# Mutating a minibinder against bacterial shikimate kinase

Target, shikimate kinase: MGPDANIVLAGFMGSGKSAVGRALARRLARPFVDMDASIEREAGKPVHRIFAEDGEPRFRALERALVESLCRERGLVVAAGGGAVLDGRNVADFNASARLICLQAAEDEIVRRVIRGRRRPLLEGGGDKAERVRRLLRERKPIYDRIPFQVDTSGLSPEQVAGRIIRLLDDEAAGASPSPG

Starting minibinder: MSDAEEFIDAVGFLKNFPKEYREEIADEILEKYGDDAVEKGEEFHEKYGHLSKAEQEDAFEKEFGIDFKEIMS

Folding the sequences together gives this model.
């Protein structure tokens, strides 16, 4: 993998992919690409309107085409949409051409971020909504766990996470093929 | 069939959304309207179901106080 291979951030909703991606791109002096924003530009309408009018399969087709296009480029930091890694073809292409990194956070922190990012504080307990988020996290965990590079974001700022990613990549480059001699 | 599934079936266009988003939307409605949620979904369909999906989405935001862009961000 070349030193200017794309860096692709994956992770569940609330994992901070865009904020971390922007911080990382700034530190590395690389362009930043938000995949959902790119899909909106290609479609000429926001993601929720793509879903409402055209359906999820159309969104996934646009997403797949974008992955193919990005994998032909170099030097980017990419925030992948939350569902992008559900398609094994996307994961295979990212692994072959980029540094694919999964951003993790503690289950409770993801739930807090998802619920608080709306209009309700977590102090209400969350009820069925919190449990649905936890169930979805657990259903998707096997897919995320297969991503070779994992970074825990719990309790860290986006800048701190970007620093950890840089150290991870530096360590991988130094010891990617550790050789006794 | 759960009340969330009945609400989604009643409104219809929500089925175009990925499962996690349509379930989150249904949870918001169930939390707000409780036992009345399914009836509210049926009333919505009767009133707006003949409109384009873009118009239904706009009406849904107004009727239920949902912000689709916020939910998906």
């Amino acid at each position: 993998m070349g030193p200017d291979a794309n860096i692709v951030l994956a992770g569940f909703m609330g994992s901070g992919k865009s904020a971390v991606g922007r911080a990382l791109a700034r530190r590395l002096a690389r362009p930043f690409v938000d995949m959902d924003a790119s899909i909106e530009r290609e479609a000429g309408k926001p993601v929720h309107r793509i879903f409402a009018e055209d359906g999820e399969p159309r969104f996934r087709a646009l997403e797949r085409a974008l992955v193919e296009s990005l994998c032909r480029e170099r030097g980017l930091v990419v925030a992948a949409g939350g569902g992008a890694v559900l398609d094994g073809r996307n994961v295979a292409d990212f692994n072959a051409s980029a540094r694919l990194i999964c951003l993790q956070a503690a289950e409770d922190e993801i739930v807090r971020r998802v619920i608080r990012g709306r209009r309700r504080p977590l102090l209400e307990g969350g009820g069925d909504k919190a449990e649905r988020v936890r169930r979805l996290l657990r259903e998707r965990k096997p897919i995320y766990d297969r991503i070779p590079f994992q970074v825990d974001t719990s309790g860290l700022s986006p800048e701190q996470v970007a620093g950890r990613i840089i150290r991870l990549l530096d360590d991988e480059a130094a010891g990617a093929s550790p050789s006794p001699g | 069939m759960s009340d969330a599934e009945e609400f989604i079936d009643a409104v219809g266009f929500l089925k175009n959304f990925p499962k996690e988003y349509r379930e989150e939307i249904a949870d918001e409605i169930l939390e707000k309207y409780g036992d009345d949620a399914v009836e509210k979904g049926e009333e919505f369909h009767e009133k707006y179901g003949h409109l384009s999906k873009a118009e239904q989405e706009d009406a849904f935001e107004k009727e239920f106080g949902i912000d689709f862009k916020e939910i998906m961000s």

The target site has a largely uncharged patch at His48, Phe51 and Ala52, bordered by Arg49, and a basic region including Arg118, Lys129, Arg132 and Arg140. All structures and binding changes here are computational predictions, not observations. Each variant is compared with the baseline, the best design so far.

## Phenylalanine in place of Tyr21

Tyr21, in binder helix 2, rests against target Phe51. What does removing its hydroxyl do?

Result: The variant is a better predicted binder and becomes the baseline. Phe21 has no lasting target contact, while binder Glu31 gains a salt bridge to target Lys129, so the benefit may be indirect.

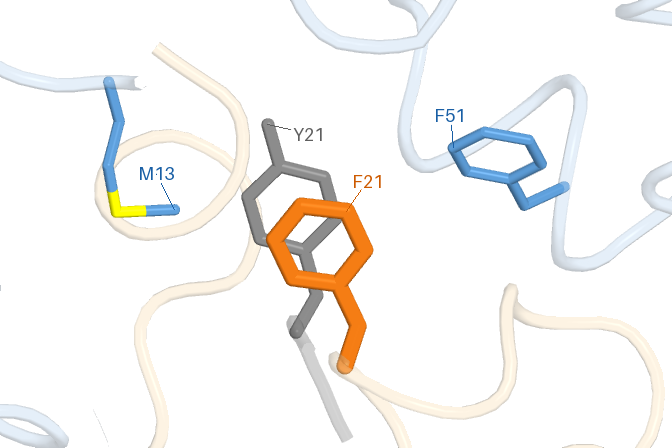
Phenylalanine (orange) in place of Tyr21 (gray), with target Met13 and Phe51 (blue). The close-ups each come from a single predicted structure, whose polar contacts are dashed; the text follows the consensus of the predictions, so the two can differ.

## Arginine in place of Asp3, glutamine in place of Lys15 and Asp27

Binder Asp3 (helix 1) and Lys15 (loop) lack stable target contacts, while Asp27 (helix 2) forms a salt bridge with target Arg132. How do these charge changes fare?

Result: This is a far poorer predicted binder, with no reliable placement on the target. The lost bridge may contribute.

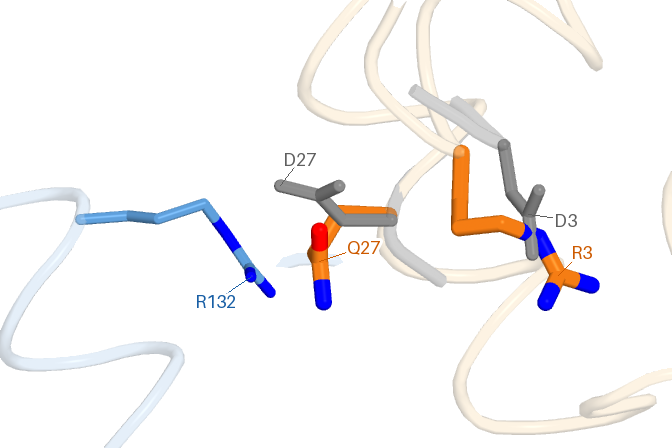
Glutamine in place of Asp27 and arginine in place of Asp3, overlaid on the baseline pose with target Arg132.

## Glutamine in place of Asp27

What if the only mutation neutralizes Asp27, the partner of target Arg132?

Result: Again the variant is a far poorer predicted binder, its position uncertain. This mutation alone is enough, suggesting that this baseline relies on the charge pair.

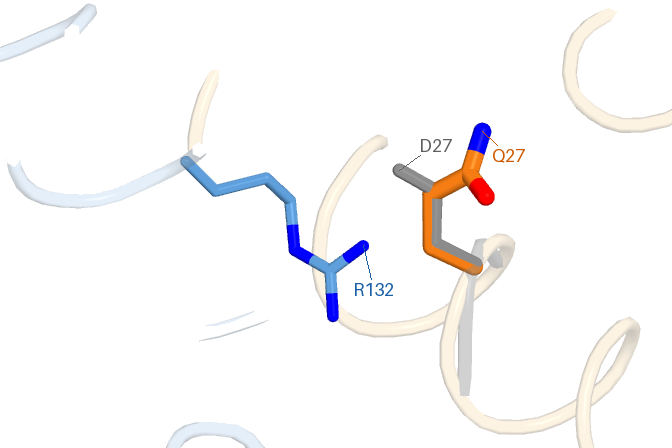
Glutamine in place of Asp27, overlaid on the baseline pose with target Arg132.

## Arginine in place of Asp3, glutamate in place of Lys69

Asp3 has no regular target partner, and Lys69, in binder helix 5, only grazes target His48. Does reversing both charges matter?

Result: A much poorer predicted binder emerges, without a dependable pose. The old contacts do not explain it.

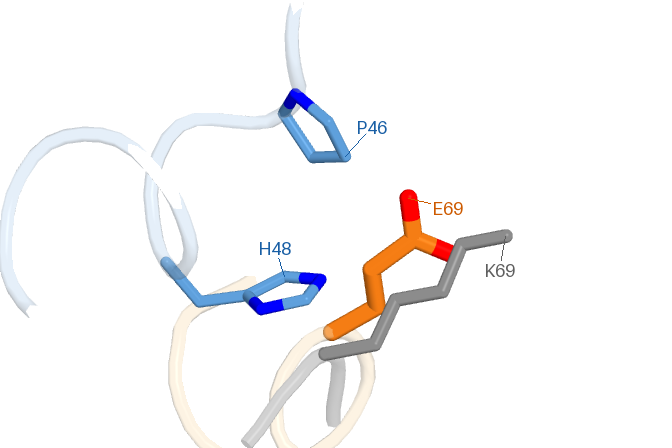
Glutamate in place of Lys69, with target Pro46 and His48.

## Glutamine in place of Asn16, alanine in place of Phe17, isoleucine in place of Glu31

In the binder's loop, Asn16 hydrogen-bonds to the backbone of target Ala52, and Phe17 covers the uncharged patch. Glu31, in helix 2, pairs with target Lys129. What follows from replacing all three?

Result: The variant is a far poorer predicted binder and cannot be placed reliably. Losing the ring, the charge or the hydrogen-bond geometry could each contribute.

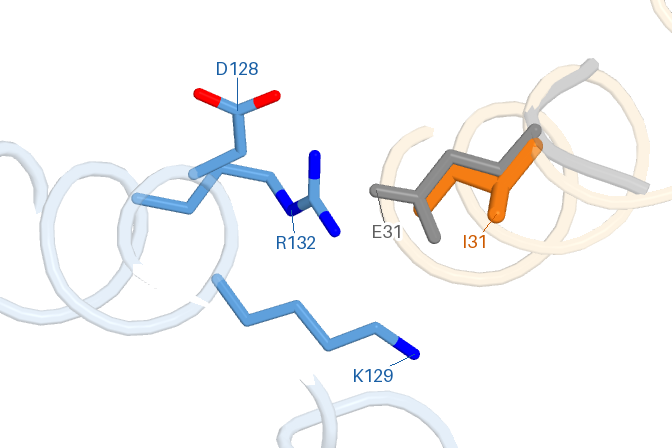
Isoleucine in place of Glu31, overlaid on the baseline pose with target Asp128, Lys129 and Arg132.

## Arginine in place of Lys19, glutamine in place of Asp27

Lys19, in binder helix 2, has no consistent target contact, while Asp27 pairs with target Arg132. How does this combination fare?

Result: It gives a much poorer predicted binder with no trustworthy pose. Arg19 evidently does not compensate for Gln27 here.

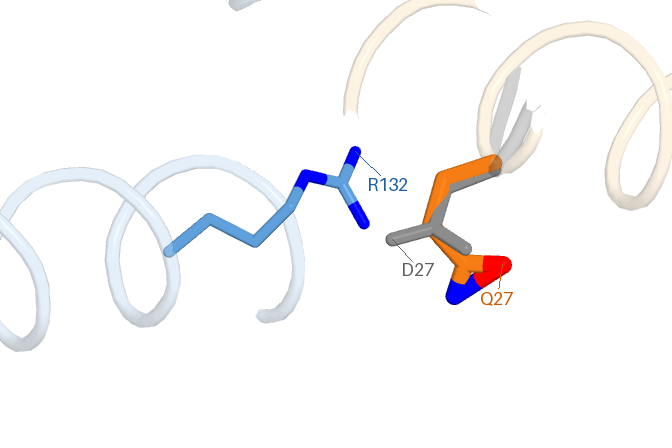
Glutamine in place of Asp27, overlaid on the baseline pose with target Arg132.

## Glycine in place of Ile66

Ile66 sits in a binder loop without a lasting target contact. What does deleting its side chain do?

Result: The design becomes a far poorer predicted binder of uncertain placement. Glycine adds flexibility and removes nonpolar bulk, which may unsettle the binder's fold.

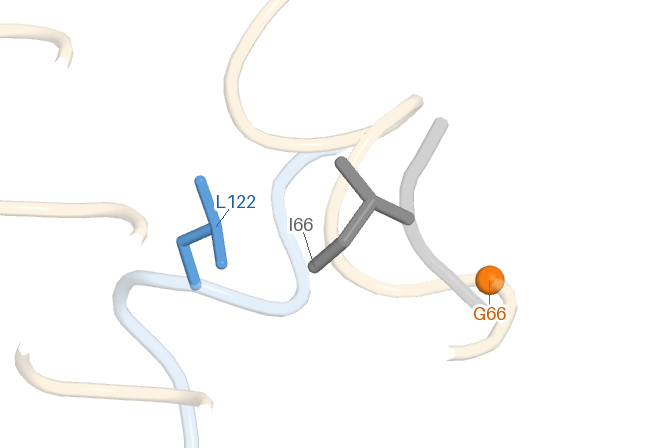
Glycine in place of Ile66, overlaid on the baseline pose with target Leu122.

## Valine in place of Asn16, histidine in place of Pro18

Asn16 bonds to the target backbone, and Pro18 lies against target Phe51 and Glu56. How does the loop respond?

Result: This is a much poorer predicted binder, lacking a convincing pose. Valine's side chain cannot hydrogen-bond and histidine lacks proline's rigidity, so either could be responsible.

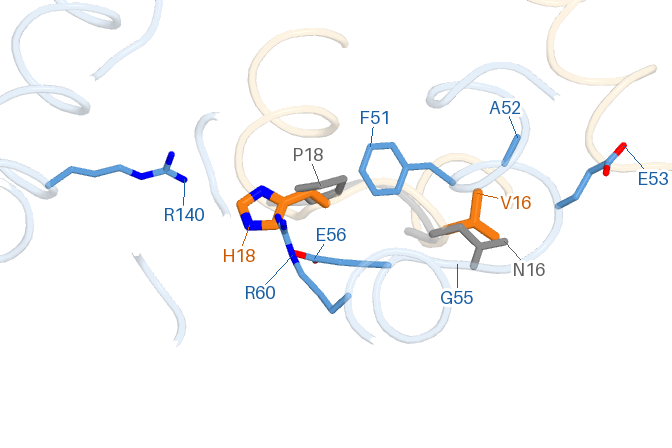
Valine in place of Asn16 and histidine in place of Pro18, overlaid on the baseline pose with target Phe51, Ala52, Gly55 and Glu56.

## Glutamine in place of Glu70

Glu70, in binder helix 5, only brushes target Arg119. What happens without its charge?

Result: A far poorer predicted binder results, with no reliable placement. So faint a contact does not explain the loss.

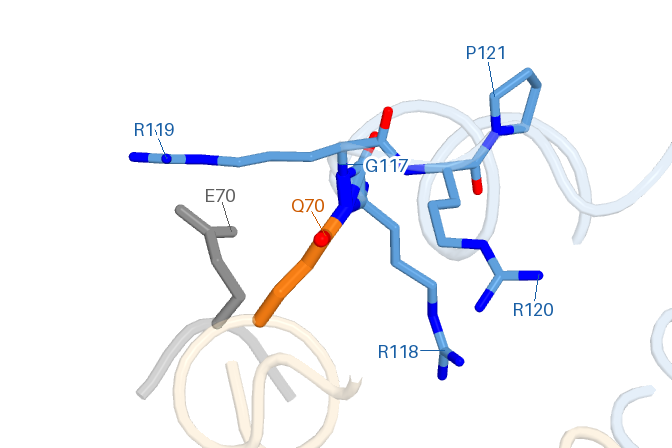
Glutamine in place of Glu70, with target Arg118, Arg119 and Arg120.

## Leucine in place of Glu57, aspartate in place of Glu70

Glu57, in binder helix 4, hydrogen-bonds to target His48, touches Ala52 and pairs with Arg49. Binder Glu70 skims target Arg119. What comes of making one acid nonpolar and shortening the other?

Result: The pair makes a better predicted binder, and both mutations are carried forward. Leu57 nestles against target Arg49 and Ala52, binder Phe13 also reaches Ala52, and Asp70 makes a backbone hydrogen bond with target Arg116. Leucine may suit the nonpolar alanine and arginine stem, but neither mutation can yet take the credit.

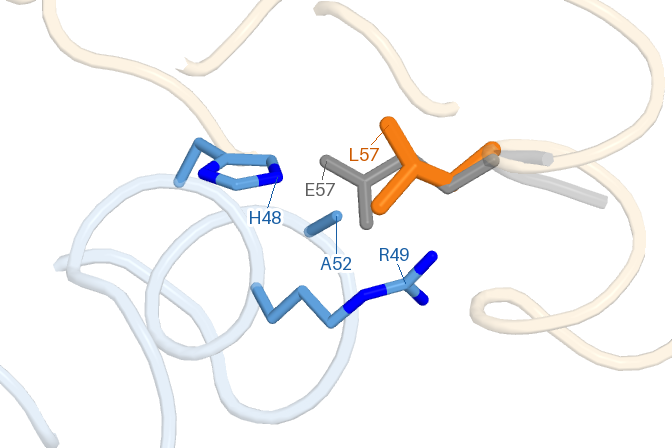
Leucine in place of Glu57, with target His48, Arg49 and Ala52.

## Leucine in place of Ala59, glutamate in place of Asp70

Ala59, in binder helix 4, has no steady partner on the target, and Asp70 has its backbone bond with target Arg116. What do longer side chains do?

Result: Predicted binding is about the same, and the baseline stays. Leu59 finds no partner, while Glu70 leans on target Arg119. Tolerance of the restored glutamate suggests that Leu57 drove the preceding gain.

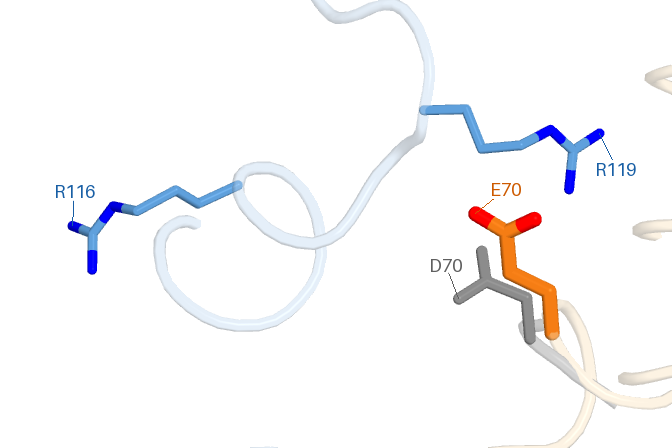
Glutamate in place of Asp70, with target Arg116 and Arg119.

## Glutamate in place of Lys69

Binder Lys69 now rests against target His48. What does reversing its charge do?

Result: The variant is a comparable predicted binder and is not kept. Glu69 only grazes His48, and binder Glu24 gains contact with target Arg118. The lysine seems dispensable here.

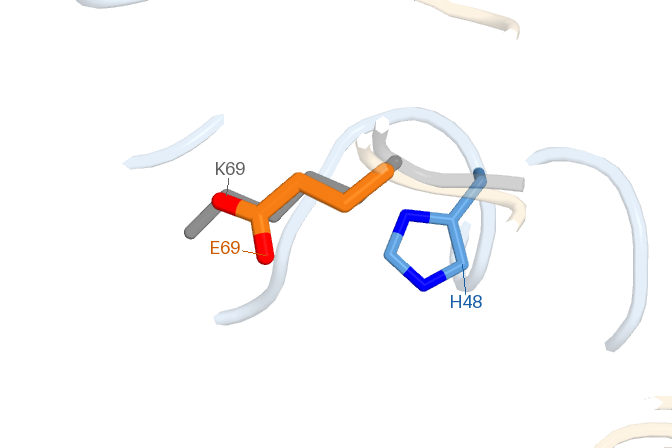
Glutamate in place of Lys69, with target His48.

## Leucine in place of Asn16, phenylalanine in place of Leu30

Asn16 hydrogen-bonds to target Ala52, while Leu30, in binder helix 2, lacks a stable target contact. How do these nonpolar replacements fare?

Result: They yield a far poorer predicted binder. Leu16 touches target Ala52 and Gly55 and keeps its backbone bond to Glu56, but loses the bond to Ala52, a plausible cause. Phe30 finds no partner, and binder Glu31 loses its bridge to target Lys129.

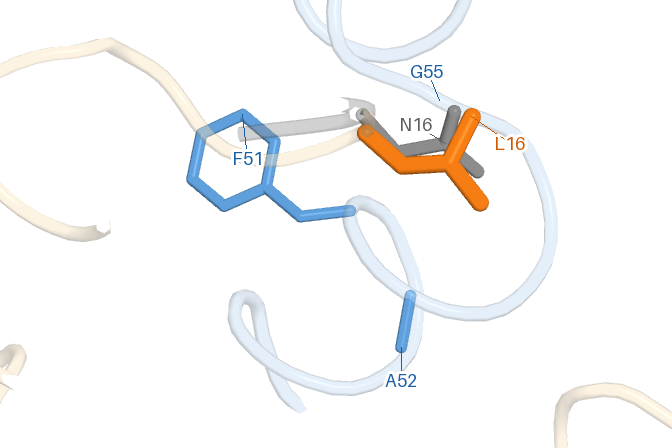
Leucine in place of Asn16, with target Phe51, Ala52 and Gly55.

## Leucine in place of Asn16, glutamate in place of Asp27 and Ser73

Asn16 bonds to target Ala52, Asp27 touches target Lys129 and pairs with Arg132, and the binder's terminal Ser73 brushes target Arg116. What is the combined effect?

Result: This too is a much poorer predicted binder. Leu16 again lacks the side-chain bond, Glu27 touches Arg132 without a salt bridge, and Glu73 has no lasting contact. Either lost polar interaction could matter.

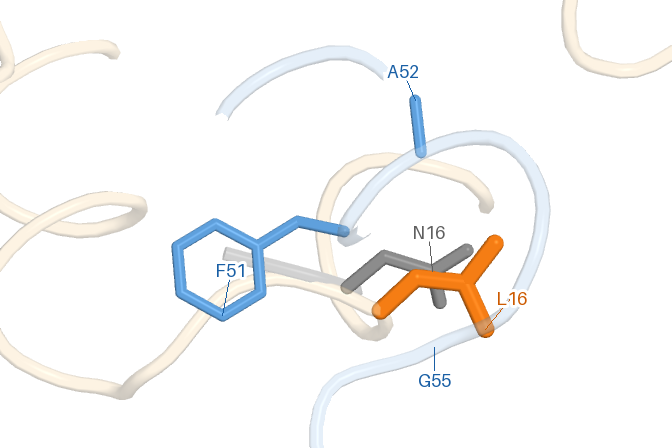
Leucine in place of Asn16, with target Phe51, Ala52 and Gly55.

## Arginine in place of Asp3 and Lys19, glutamine in place of Asp27

Asp3 still lacks a target partner, Lys19 now pairs with target Glu139, and Asp27 pairs with target Arg132. How does a more positive binder fare?

Result: It is a better predicted binder, and all three mutations enter the baseline. Arg3 makes no stable contact, Arg19 keeps the Glu139 bridge despite nearby target Arg140, and Gln27 lies against Arg132. Binder Glu24 and Glu28 gain bridges to target Lys129 and Arg118 respectively, while binder Glu31 loses its bridge to Lys129. This reshuffling may explain why Gln27 is now tolerated.

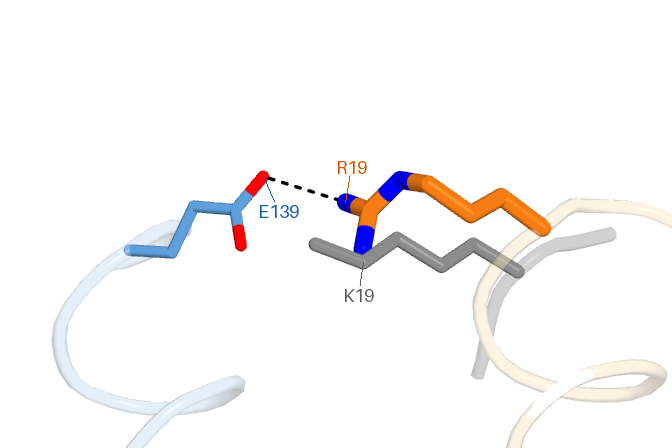
Arginine in place of Lys19, with target Glu139.

## Aspartate in place of Asn16, proline in place of Asp70

Asn16 donates a hydrogen bond to target Ala52, and Asp70 now pairs with target Arg118. What happens when both change?

Result: The variant is a far poorer predicted binder. Asp16 retains only the backbone bond to target Glu56, and Pro70 loses contact. Aspartate lacks the amide donor and proline can distort helices, so both may contribute.

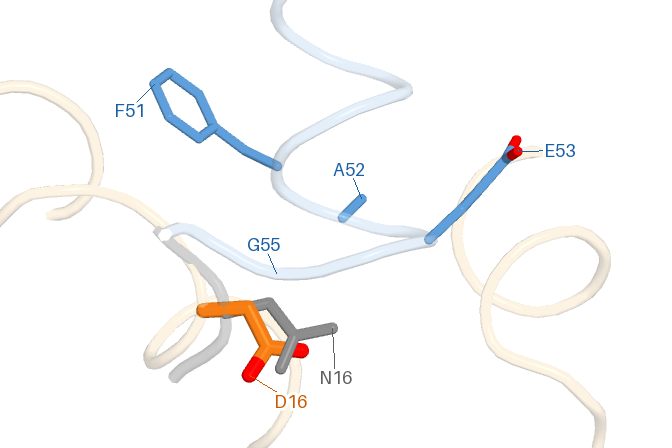
Aspartate in place of Asn16, with target Phe51, Ala52, Glu53 and Gly55.

## Leucine in place of Asp70

What if Asp70, the salt-bridge partner of target Arg118, becomes nonpolar?

Result: Predicted binding is essentially unchanged, so the baseline stands. Leu70 lies along Arg118, and binder Lys69 meets target His48. Packing may offset the bridges that binder positions 28 and 70 lose to Arg118.

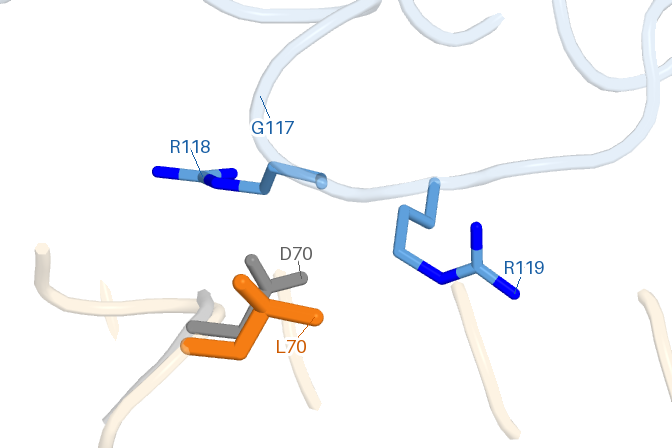
Leucine in place of Asp70, with target Gly117, Arg118 and Arg119.

## Arginine in place of Glu24

Glu24, in binder helix 2, pairs with target Lys129 and Arg132. What does the opposite charge do?

Result: It makes a poorer predicted binder. Arg24 reaches target Met13 but gives up those bridges and sits near target Arg118, which probably repels it.

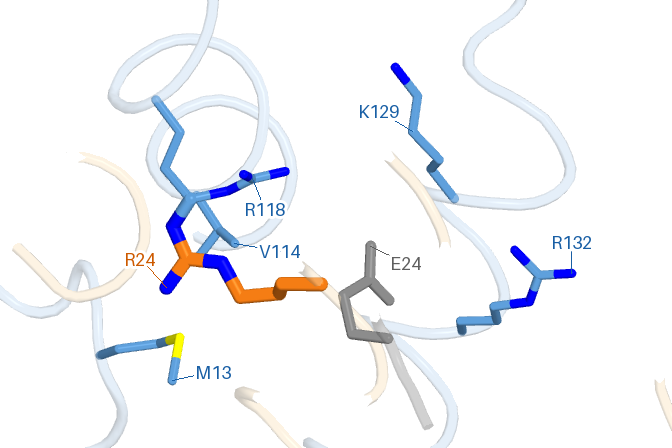
Arginine in place of Glu24, with target Met13, Arg118, Lys129 and Arg132.

## The final design and the target's preferences

The best design, a far better predicted binder than the start, carries Arg3, Arg19, Phe21, Gln27, Leu57 and Asp70.

Final sequence: MSRAEEFIDAVGFLKNFPREFREEIAQEILEKYGDDAVEKGEEFHEKYGHLSKAEQLDAFEKEFGIDFKDIMS

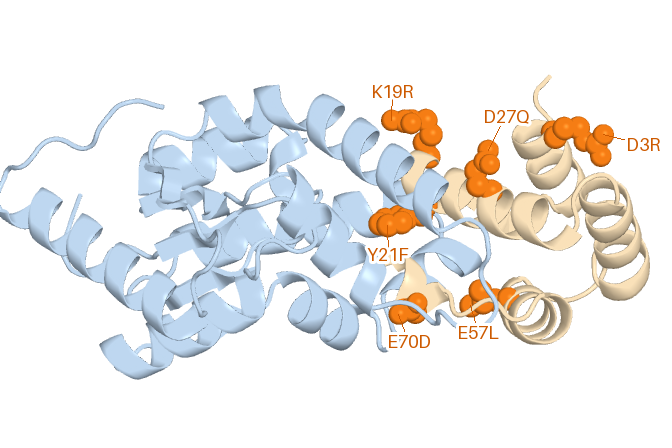
The final complex, with the target pale blue, the binder pale orange and mutated side chains as orange spheres.

The predictions favor nonpolar binder residues over target His48, Phe51 and Ala52, supplied by Phe13, Phe17, Pro18, Leu57, Phe68 and Met72. They also favor Asn16, whose amide bonds to the target backbone. Every variant replacing it fares far worse, although none changes it alone.

Around that patch, they favor complementary charges: binder Glu20, Glu24, Glu28 and Glu31 facing the basic region, Asp58 facing target Arg49, and a base at position 19 facing target Glu139. Positions 27 and 70 depend on context, accepting an uncharged residue only in later designs.

Changes to avoid are a positive charge at binder position 24, glycine at 66, and disruption of the loop from Asn16 to Pro18.